The target is a bacterial enzyme of the catechol 2,3-dioxygenase-like lactoylglutathione lyase family, possibly a single domain of it. The site is a patch of short strands and neighbouring loops, and the binder is a nanobody. All structures and effects described here come from structure prediction, and real binding may differ.

Target sequence: MPLDHIVTFLLTQNPDAATRFYRDMLGFTFVRDDGFALVFDLHGTPLRIGKVPSHTPAQNTVLGWEVSDMKAVVAELSAKGVAFERYPNMGQDEQGICTFPTGDKVAWFKDPDGNVLSLSQHAAV

Starting nanobody: QVQLVETGGGSVQAGDSLTLSCAASERISTFLMMGWYRQVPGKEREPVAALIIKTGKTNYADSVEGRFTISRDNAKNTMYLRMSSLKPEDTAVYYCAAVRPSDKVGYYFYWGQGTQVTVSS

Folding the sequences together gives this model.
């Protein structure tokens, strides 16, 4: 299959807030604004954030990252002002981290447009 | 509304065995996974053992691997944790849990009330 490279997509109704979030808060490289979208480099994977007049975000996770140290990453993002999402009956600790019986960990947060993002840490085999 | 009830906790001596039971109010086949956690006062609840319902695959914390065995009896809607070679460090409140997917983000966890296990030297 000649599907050479993956591109990830989101939407924003507030391009300036989205840029501050992905560039300044999350530390990703801003590549360009091409008039239609903000383009970021996510450590070798492109992200296109389409500029729209209004956006109703999905309730599900639309983009996520694997992390090697969930507590450290959650603490760093919280210190920068990220509020981690809390859901009823999720088994989350005070930082918002959910730990499964397998030891796998997940935490959720939102960007300025309400797009749901997640962090995952897989338990050692 | 899922209810989980733990039984089988108690006080034992180091080296003894103890089996915990977790009776579910629904068929076990309806969950993605079930498992056991434990909590010592002042510390976070930690995972101990997991059972992936569809495959039967098991997973254990390093501190209990080789000593604890998770199992189930589908006819009784009951999950078990057989704990052998118990150590004072295993003293905790043990909680069973069951997990289903959420229709939103993440998963629903259902918890029992917990049962105390105390291991004396």

Numbering runs sequentially along each chain, without an antibody scheme, and every substitution is in the nanobody. At the start, its Met33, Tyr37, Pro47, Ala50 and Val99 surround target residues Thr99 to Gly103, and Tyr37 hydrogen-bonds to the target backbone. In CDR3, Val105 lies against target Asn60, Tyr87 and Trp108, while Phe109 covers target Met90, Cys98 and Phe100 and forms a backbone hydrogen bond with Asn89. Each mutant is made from, and compared with, the best design so far, called the incumbent.

Changing tyrosine 107 to proline and phenylalanine 109 to tyrosine is predicted to destabilize the complex severely. Both original CDR3 rings touch target Phe100. Proline removes one and tyrosine makes the other more polar, but the mutant cannot be placed reliably, so its contacts are unknown.

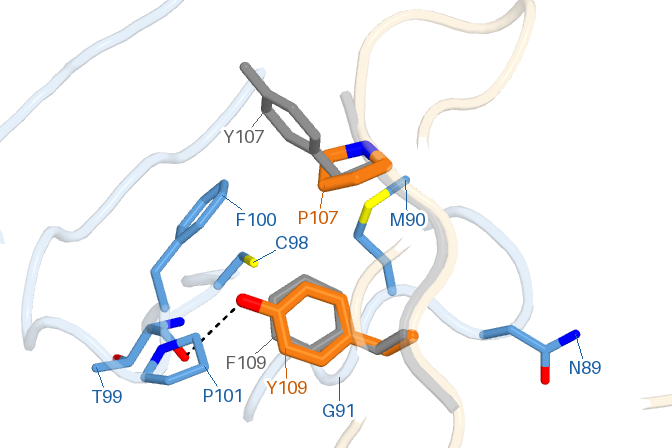
Tyrosine 107 to proline and phenylalanine 109 to tyrosine near target Met90, Cys98 and Phe100, with old side chains gray, new ones orange and target residues blue. Each close-up shows one of several predicted models, with close polar atoms joined by dashes; the discussion ignores those that don't recur across predictions.

With glycine 106 to asparagine and phenylalanine 109 to histidine, the nanobody is predicted to bind more weakly. Asn106 gains contact with target Tyr87 and Met90, but His109 no longer reaches target Cys98. A smaller, polar ring probably suits this hydrophobic patch less well.

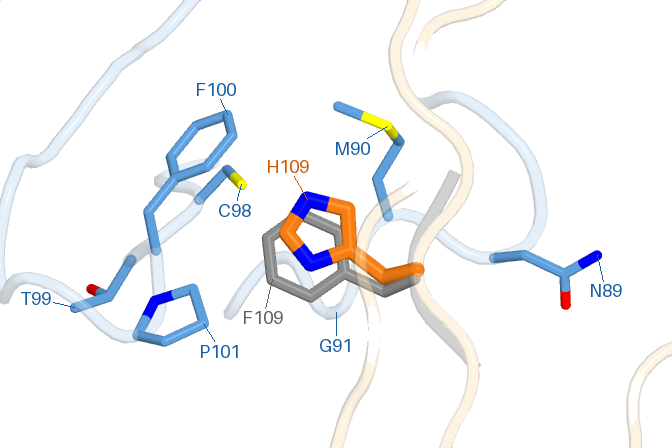
Phenylalanine 109 to histidine beside target Met90, Cys98 and Phe100.

Tyrosine 108 to histidine, paired with phenylalanine 109 to tyrosine, gives a far poorer predicted binder. The original Tyr108 only grazes target Pro88 and Asn89, making the more engaged position 109 a suspect, but no dependable complex emerges to confirm this.

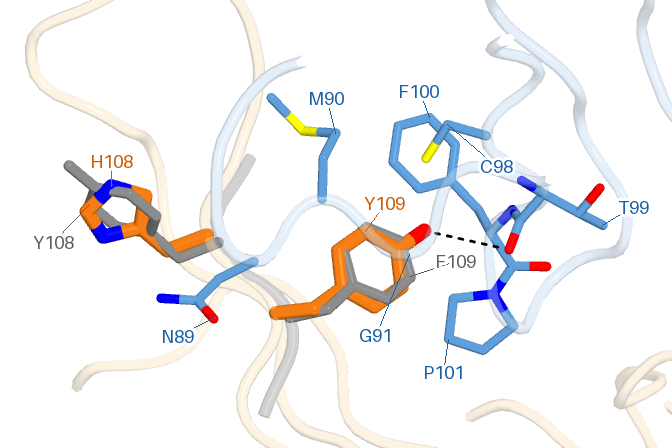
Tyrosine 108 to histidine and phenylalanine 109 to tyrosine near target Asn89, Met90 and Phe100.

The next mutant combines alanine 50 to leucine, glycine 106 to asparagine, tyrosine 107 to isoleucine and tyrosine 108 to phenylalanine, and is expected to bind much more weakly. Its position on the target is uncertain. In CDR2, Ala50 sits against target Pro101 and Thr102, where leucine may not fit, and the aromatic ring beside target Phe100 is also removed.

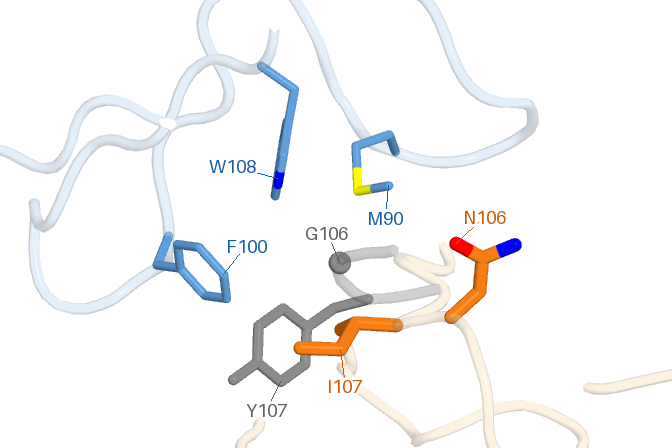
Glycine 106 to asparagine and tyrosine 107 to isoleucine, overlaid on the incumbent's pose near target Met90, Phe100 and Trp108.

Valine 99 to isoleucine with phenylalanine 109 to threonine is expected to hurt. Ile99 keeps valine's contacts with target Phe100 and Pro101. Thr109 retains the backbone hydrogen bond but leaves target Met90, Cys98 and Phe100, and the nanobody's Met33 also loses Phe100. Threonine seems too short to replace the ring.

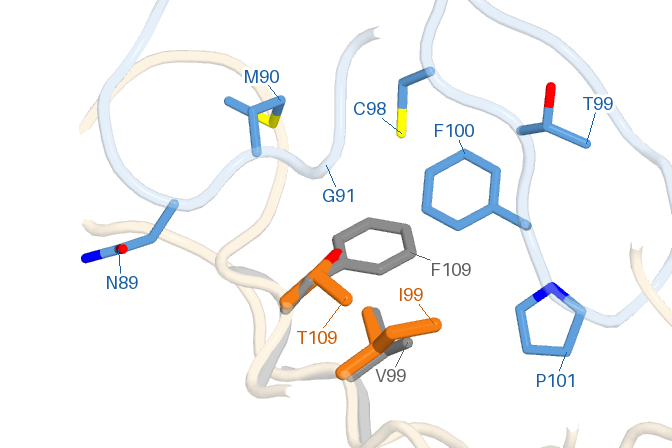
Valine 99 to isoleucine and phenylalanine 109 to threonine near target Met90, Cys98, Phe100 and Pro101.

Threonine 30 to serine and lysine 104 to glutamate leave predicted binding essentially unchanged, and the incumbent stays. Position 30, in CDR1, has no lasting contact, and either side chain at 104 only brushes target Gln59 and Asn60. With such neutral neighbours, reversing the charge apparently matters little.

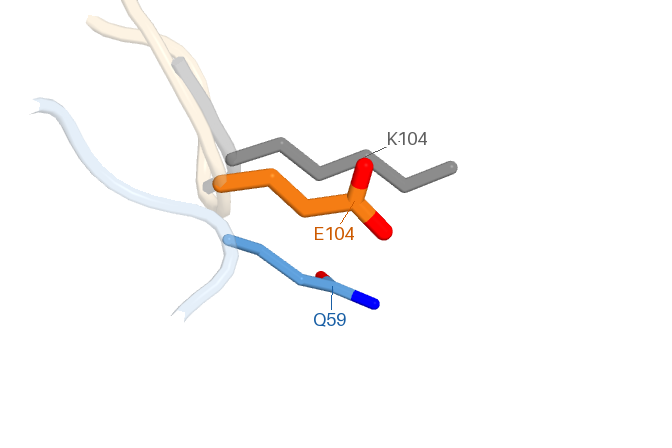
Lysine 104 to glutamate beside target Gln59.

Together, methionine 34 to valine, alanine 50 to isoleucine, valine 105 to tyrosine and tyrosine 108 to arginine are predicted to destabilize the complex greatly. No trustworthy arrangement is found. Added bulk at 50, against target Pro101, or at 105, against target Tyr87 and Trp108, could cause crowding.

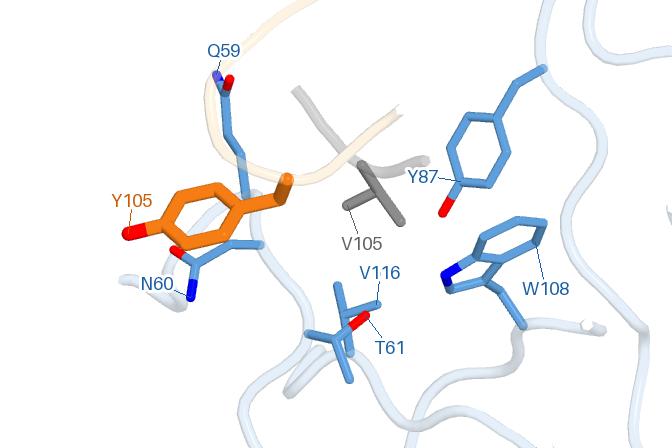
Valine 105 to tyrosine, overlaid on the incumbent's pose near target Asn60, Tyr87 and Trp108.

With valine 105 to proline and glycine 106 to aspartate, the nanobody is predicted to bind far more tightly, and this mutant becomes the incumbent. Pro105 trades target Asn60 for Met90 while keeping Tyr87 and Trp108. Where glycine hardly met the target, Asp106 hydrogen-bonds to the backbone and side chain of target Thr61 and to Trp108. A carboxylate is a good acceptor for these donors, and proline may hold the loop in a suitable shape, although their contributions cannot be separated.

Nearby, the nanobody's Lys104 settles against target Gln59 and its Tyr107 against target Trp108. Framework Trp111 now bonds to the backbone of target Asn89, while Phe109 no longer does.

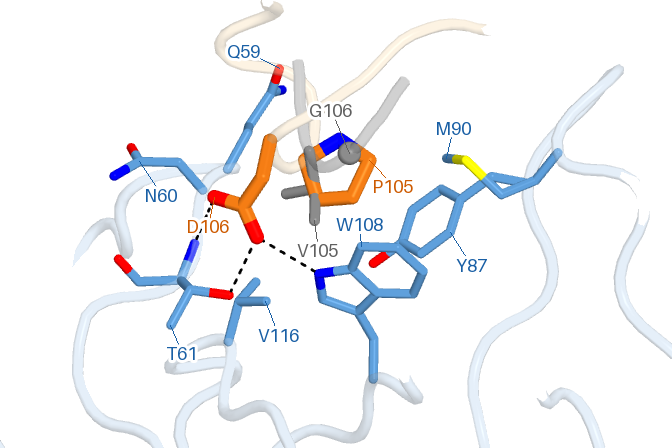
Valine 105 to proline and glycine 106 to aspartate among target Thr61, Tyr87, Met90 and Trp108.

Isoleucine 52 to leucine, proline 105 to aspartate, tyrosine 108 to arginine and phenylalanine 109 to tyrosine produce a much poorer predicted binder. The complex is too uncertain to inspect. Placing a charge where Pro105 meets target Tyr87, Met90 and Trp108 is one plausible cost.

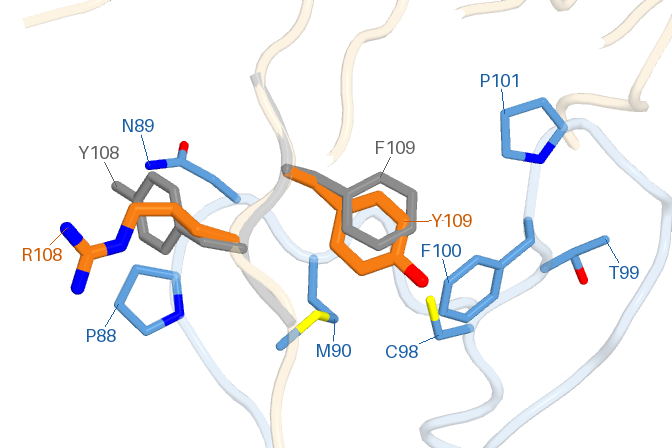
Tyrosine 108 to arginine and phenylalanine 109 to tyrosine, overlaid on the incumbent's pose near target Asn89, Met90 and Phe100.

A mutant carrying methionine 34 to isoleucine and proline 105 to isoleucine is predicted to bind more weakly. Position 34 stays marginal, but Ile105 loses target Trp108, as does the nanobody's Tyr107, and Lys104 slips off target Gln59. This suggests that proline supplies shape as well as hydrophobic surface.

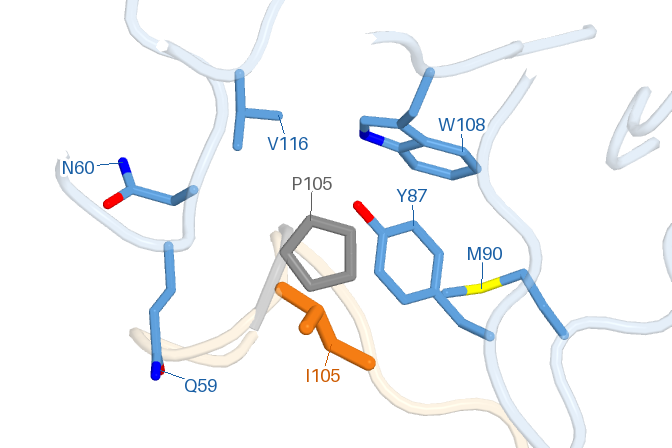
Proline 105 to isoleucine near target Tyr87, Met90 and Trp108.

Changing asparagine 59 to aspartate, lysine 104 to glycine, proline 105 to leucine and aspartate 106 to asparagine is expected to hurt badly. Leu105 spreads across more of the target, reaching Gln59, Asn60 and Val116, but Asn106 shifts to target Tyr87 and Met90 and makes none of aspartate's hydrogen bonds. Broader contact does not appear to compensate for them.

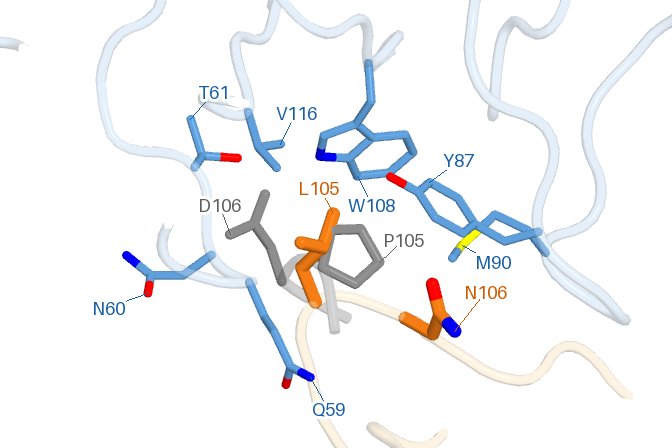
Proline 105 to leucine and aspartate 106 to asparagine near target Thr61, Tyr87 and Trp108.

Threonine 30 to serine, isoleucine 52 to leucine, lysine 104 to glutamate and tyrosine 108 to glutamine are together expected to help, and all are carried into a new incumbent. Glu104 rests against target Gln59 as lysine did, Leu52 only skims target Thr102, and positions 30 and 108 make no persistent contact. The contacts do not explain the gain.

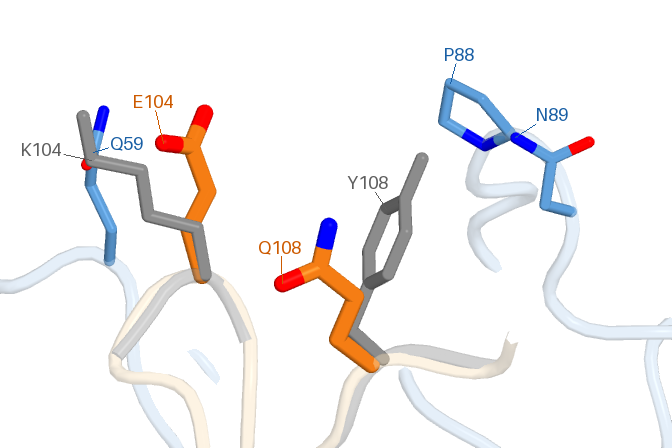
Lysine 104 to glutamate and tyrosine 108 to glutamine near target Gln59, Pro88 and Asn89.

Substituting glutamate 104 to threonine and aspartate 106 to threonine yields far weaker predicted binding. Thr104 gains a hydrogen bond to target Gln59, but Thr106 loses those to target Thr61 and Trp108. A lone hydroxyl probably cannot bridge donors as a carboxylate does.

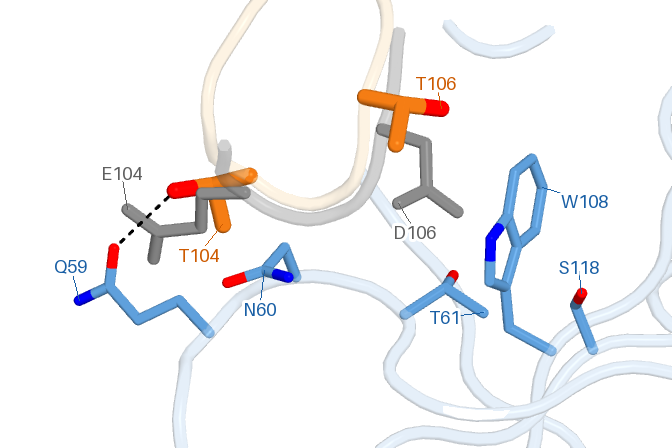
Glutamate 104 and aspartate 106, each to threonine, near target Gln59, Thr61 and Trp108.

The combination of asparagine 59 to aspartate, valine 99 to leucine, glutamate 104 to aspartate and aspartate 106 to tryptophan is a much poorer predicted binder. Leu99 preserves valine's contacts, but the shorter Asp104 leaves target Gln59. Trp106, lacking an acceptor, merely grazes target Asn60 and Thr61, and the nanobody's Trp111 loses its bond to target Asn89.

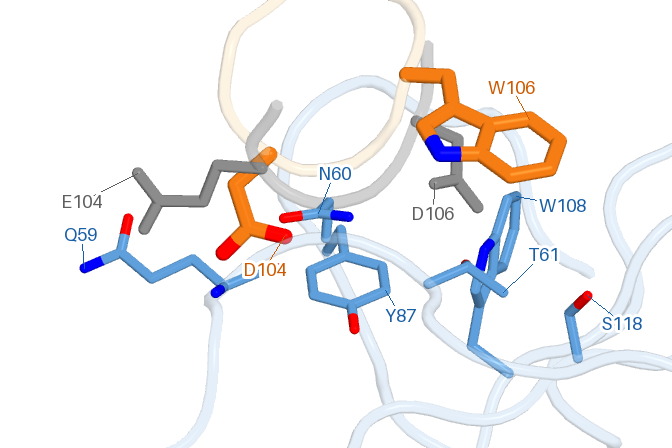
Glutamate 104 to aspartate and aspartate 106 to tryptophan near target Gln59, Thr61 and Trp108.

Glycine 35 to isoleucine, valine 99 to threonine, aspartate 103 to glutamate and aspartate 106 to phenylalanine are predicted to destabilize the complex sharply. The mutant has no well-defined placement. Phenylalanine cannot reproduce the hydrogen bonds at 106, and new bulk at 35 or polarity at 99 may disturb the fit around target Pro101.

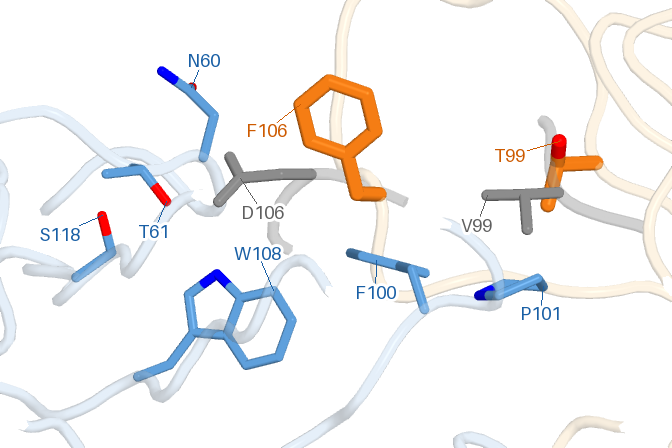
Valine 99 to threonine and aspartate 106 to phenylalanine near target Thr61, Phe100, Pro101 and Trp108.

With methionine 34 to leucine and phenylalanine 109 to tyrosine, the nanobody is expected to bind more weakly. Leu34 remains peripheral, while Tyr109 keeps target Met90 and Cys98 but loses Phe100. The nanobody's Tyr37 also loses target Phe100, and its Val99 loses target Pro101. The extra hydroxyl may unsettle this hydrophobic cluster.

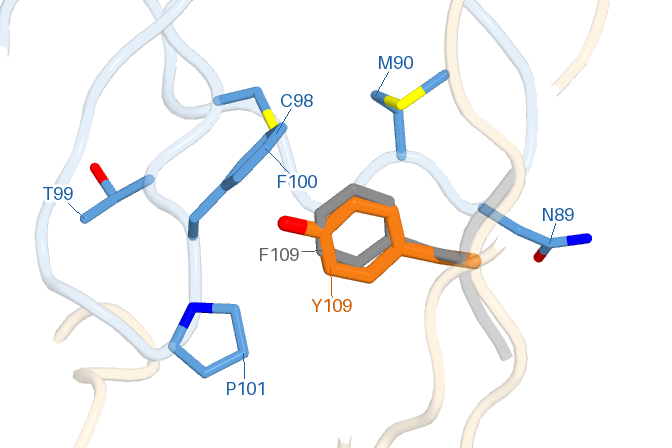
Phenylalanine 109 to tyrosine beside target Met90, Cys98 and Phe100.

Leucine 52 to glutamine, aspartate 103 to tyrosine, aspartate 106 to tyrosine and tyrosine 107 to leucine give a far poorer predicted binder. Tyr103 exchanges a backbone hydrogen bond with target Asn60 for a bond to Gln59. Tyr106 abandons target Thr61 for Gln59 and Tyr87, and Leu107 keeps target Phe100 but not Trp108. The new rings find surfaces, seemingly at the expense of the polar anchor.

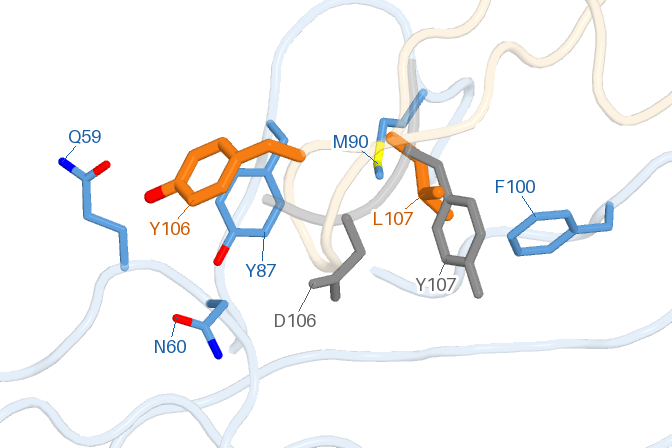
Aspartate 106 to tyrosine and tyrosine 107 to leucine near target Gln59, Tyr87 and Phe100, with the incumbent overlaid on the mutant's pose.

Changing aspartate 103 to tyrosine, glutamate 104 to arginine, proline 105 to glycine and aspartate 106 to asparagine is expected to hurt greatly. Arg104 hydrogen-bonds to target Gln59, but Tyr103 and Asn106 lose steady contact, and Gly105 leaves target Tyr87, Met90 and Trp108. This stretch of CDR3 largely disengages, perhaps because it is more flexible and has lost its anchoring carboxylate.

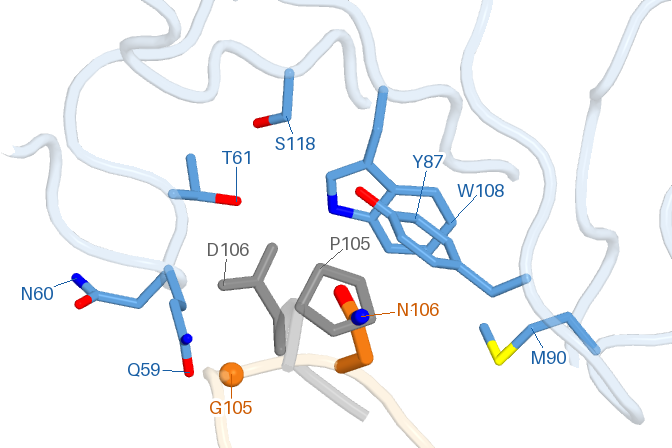
Proline 105 to glycine and aspartate 106 to asparagine near target Thr61, Tyr87, Met90 and Trp108.

The best design overall carries Ser30, Leu52, Glu104, Pro105, Asp106 and Gln108. Its interface is modelled with confidence, and it is predicted to bind far more tightly than the starting nanobody.

Final nanobody: QVQLVETGGGSVQAGDSLTLSCAASERISSFLMMGWYRQVPGKEREPVAALLIKTGKTNYADSVEGRFTISRDNAKNTMYLRMSSLKPEDTAVYYCAAVRPSDEPDYQFYWGQGTQVTVSS

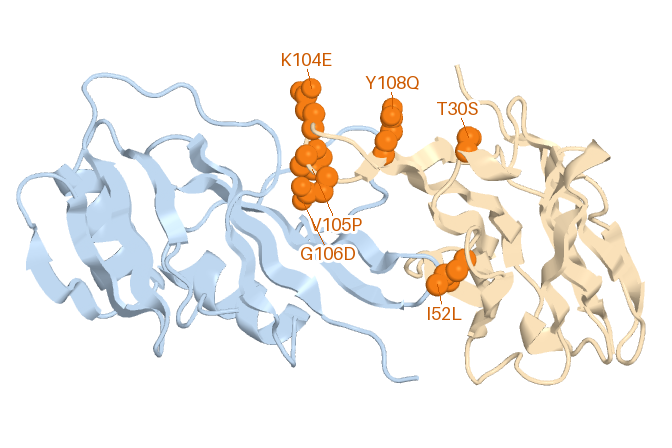
The whole final complex, with the target pale blue, the nanobody pale orange and side chains that differ from the start as orange spheres.

Against this target, the predictions favor a hydrophobic cradle for target Phe100 and Pro101, formed by the nanobody's Met33, Tyr37, Pro47, a small Ala50 and an aliphatic residue at 99. In CDR3, they favor proline at 105 against target Tyr87, Met90 and Trp108, followed by aspartate at 106 to accept hydrogen bonds from target Thr61 and Trp108. Tyrosine at 107 and phenylalanine at 109 complete the aromatic contacts, while Asp103 and Trp111 bond to the target backbone. Positions 30, 52, 104 and 108 appear more tolerant.

They disfavor replacing Pro105 or Asp106, putting polar or small side chains at 109 and, less certainly, adding bulk at 50. These lessons rest on combined substitutions, but they suggest that new contacts are seldom worth disturbing the hydrogen bonds at target Thr61 or the fit around target Phe100.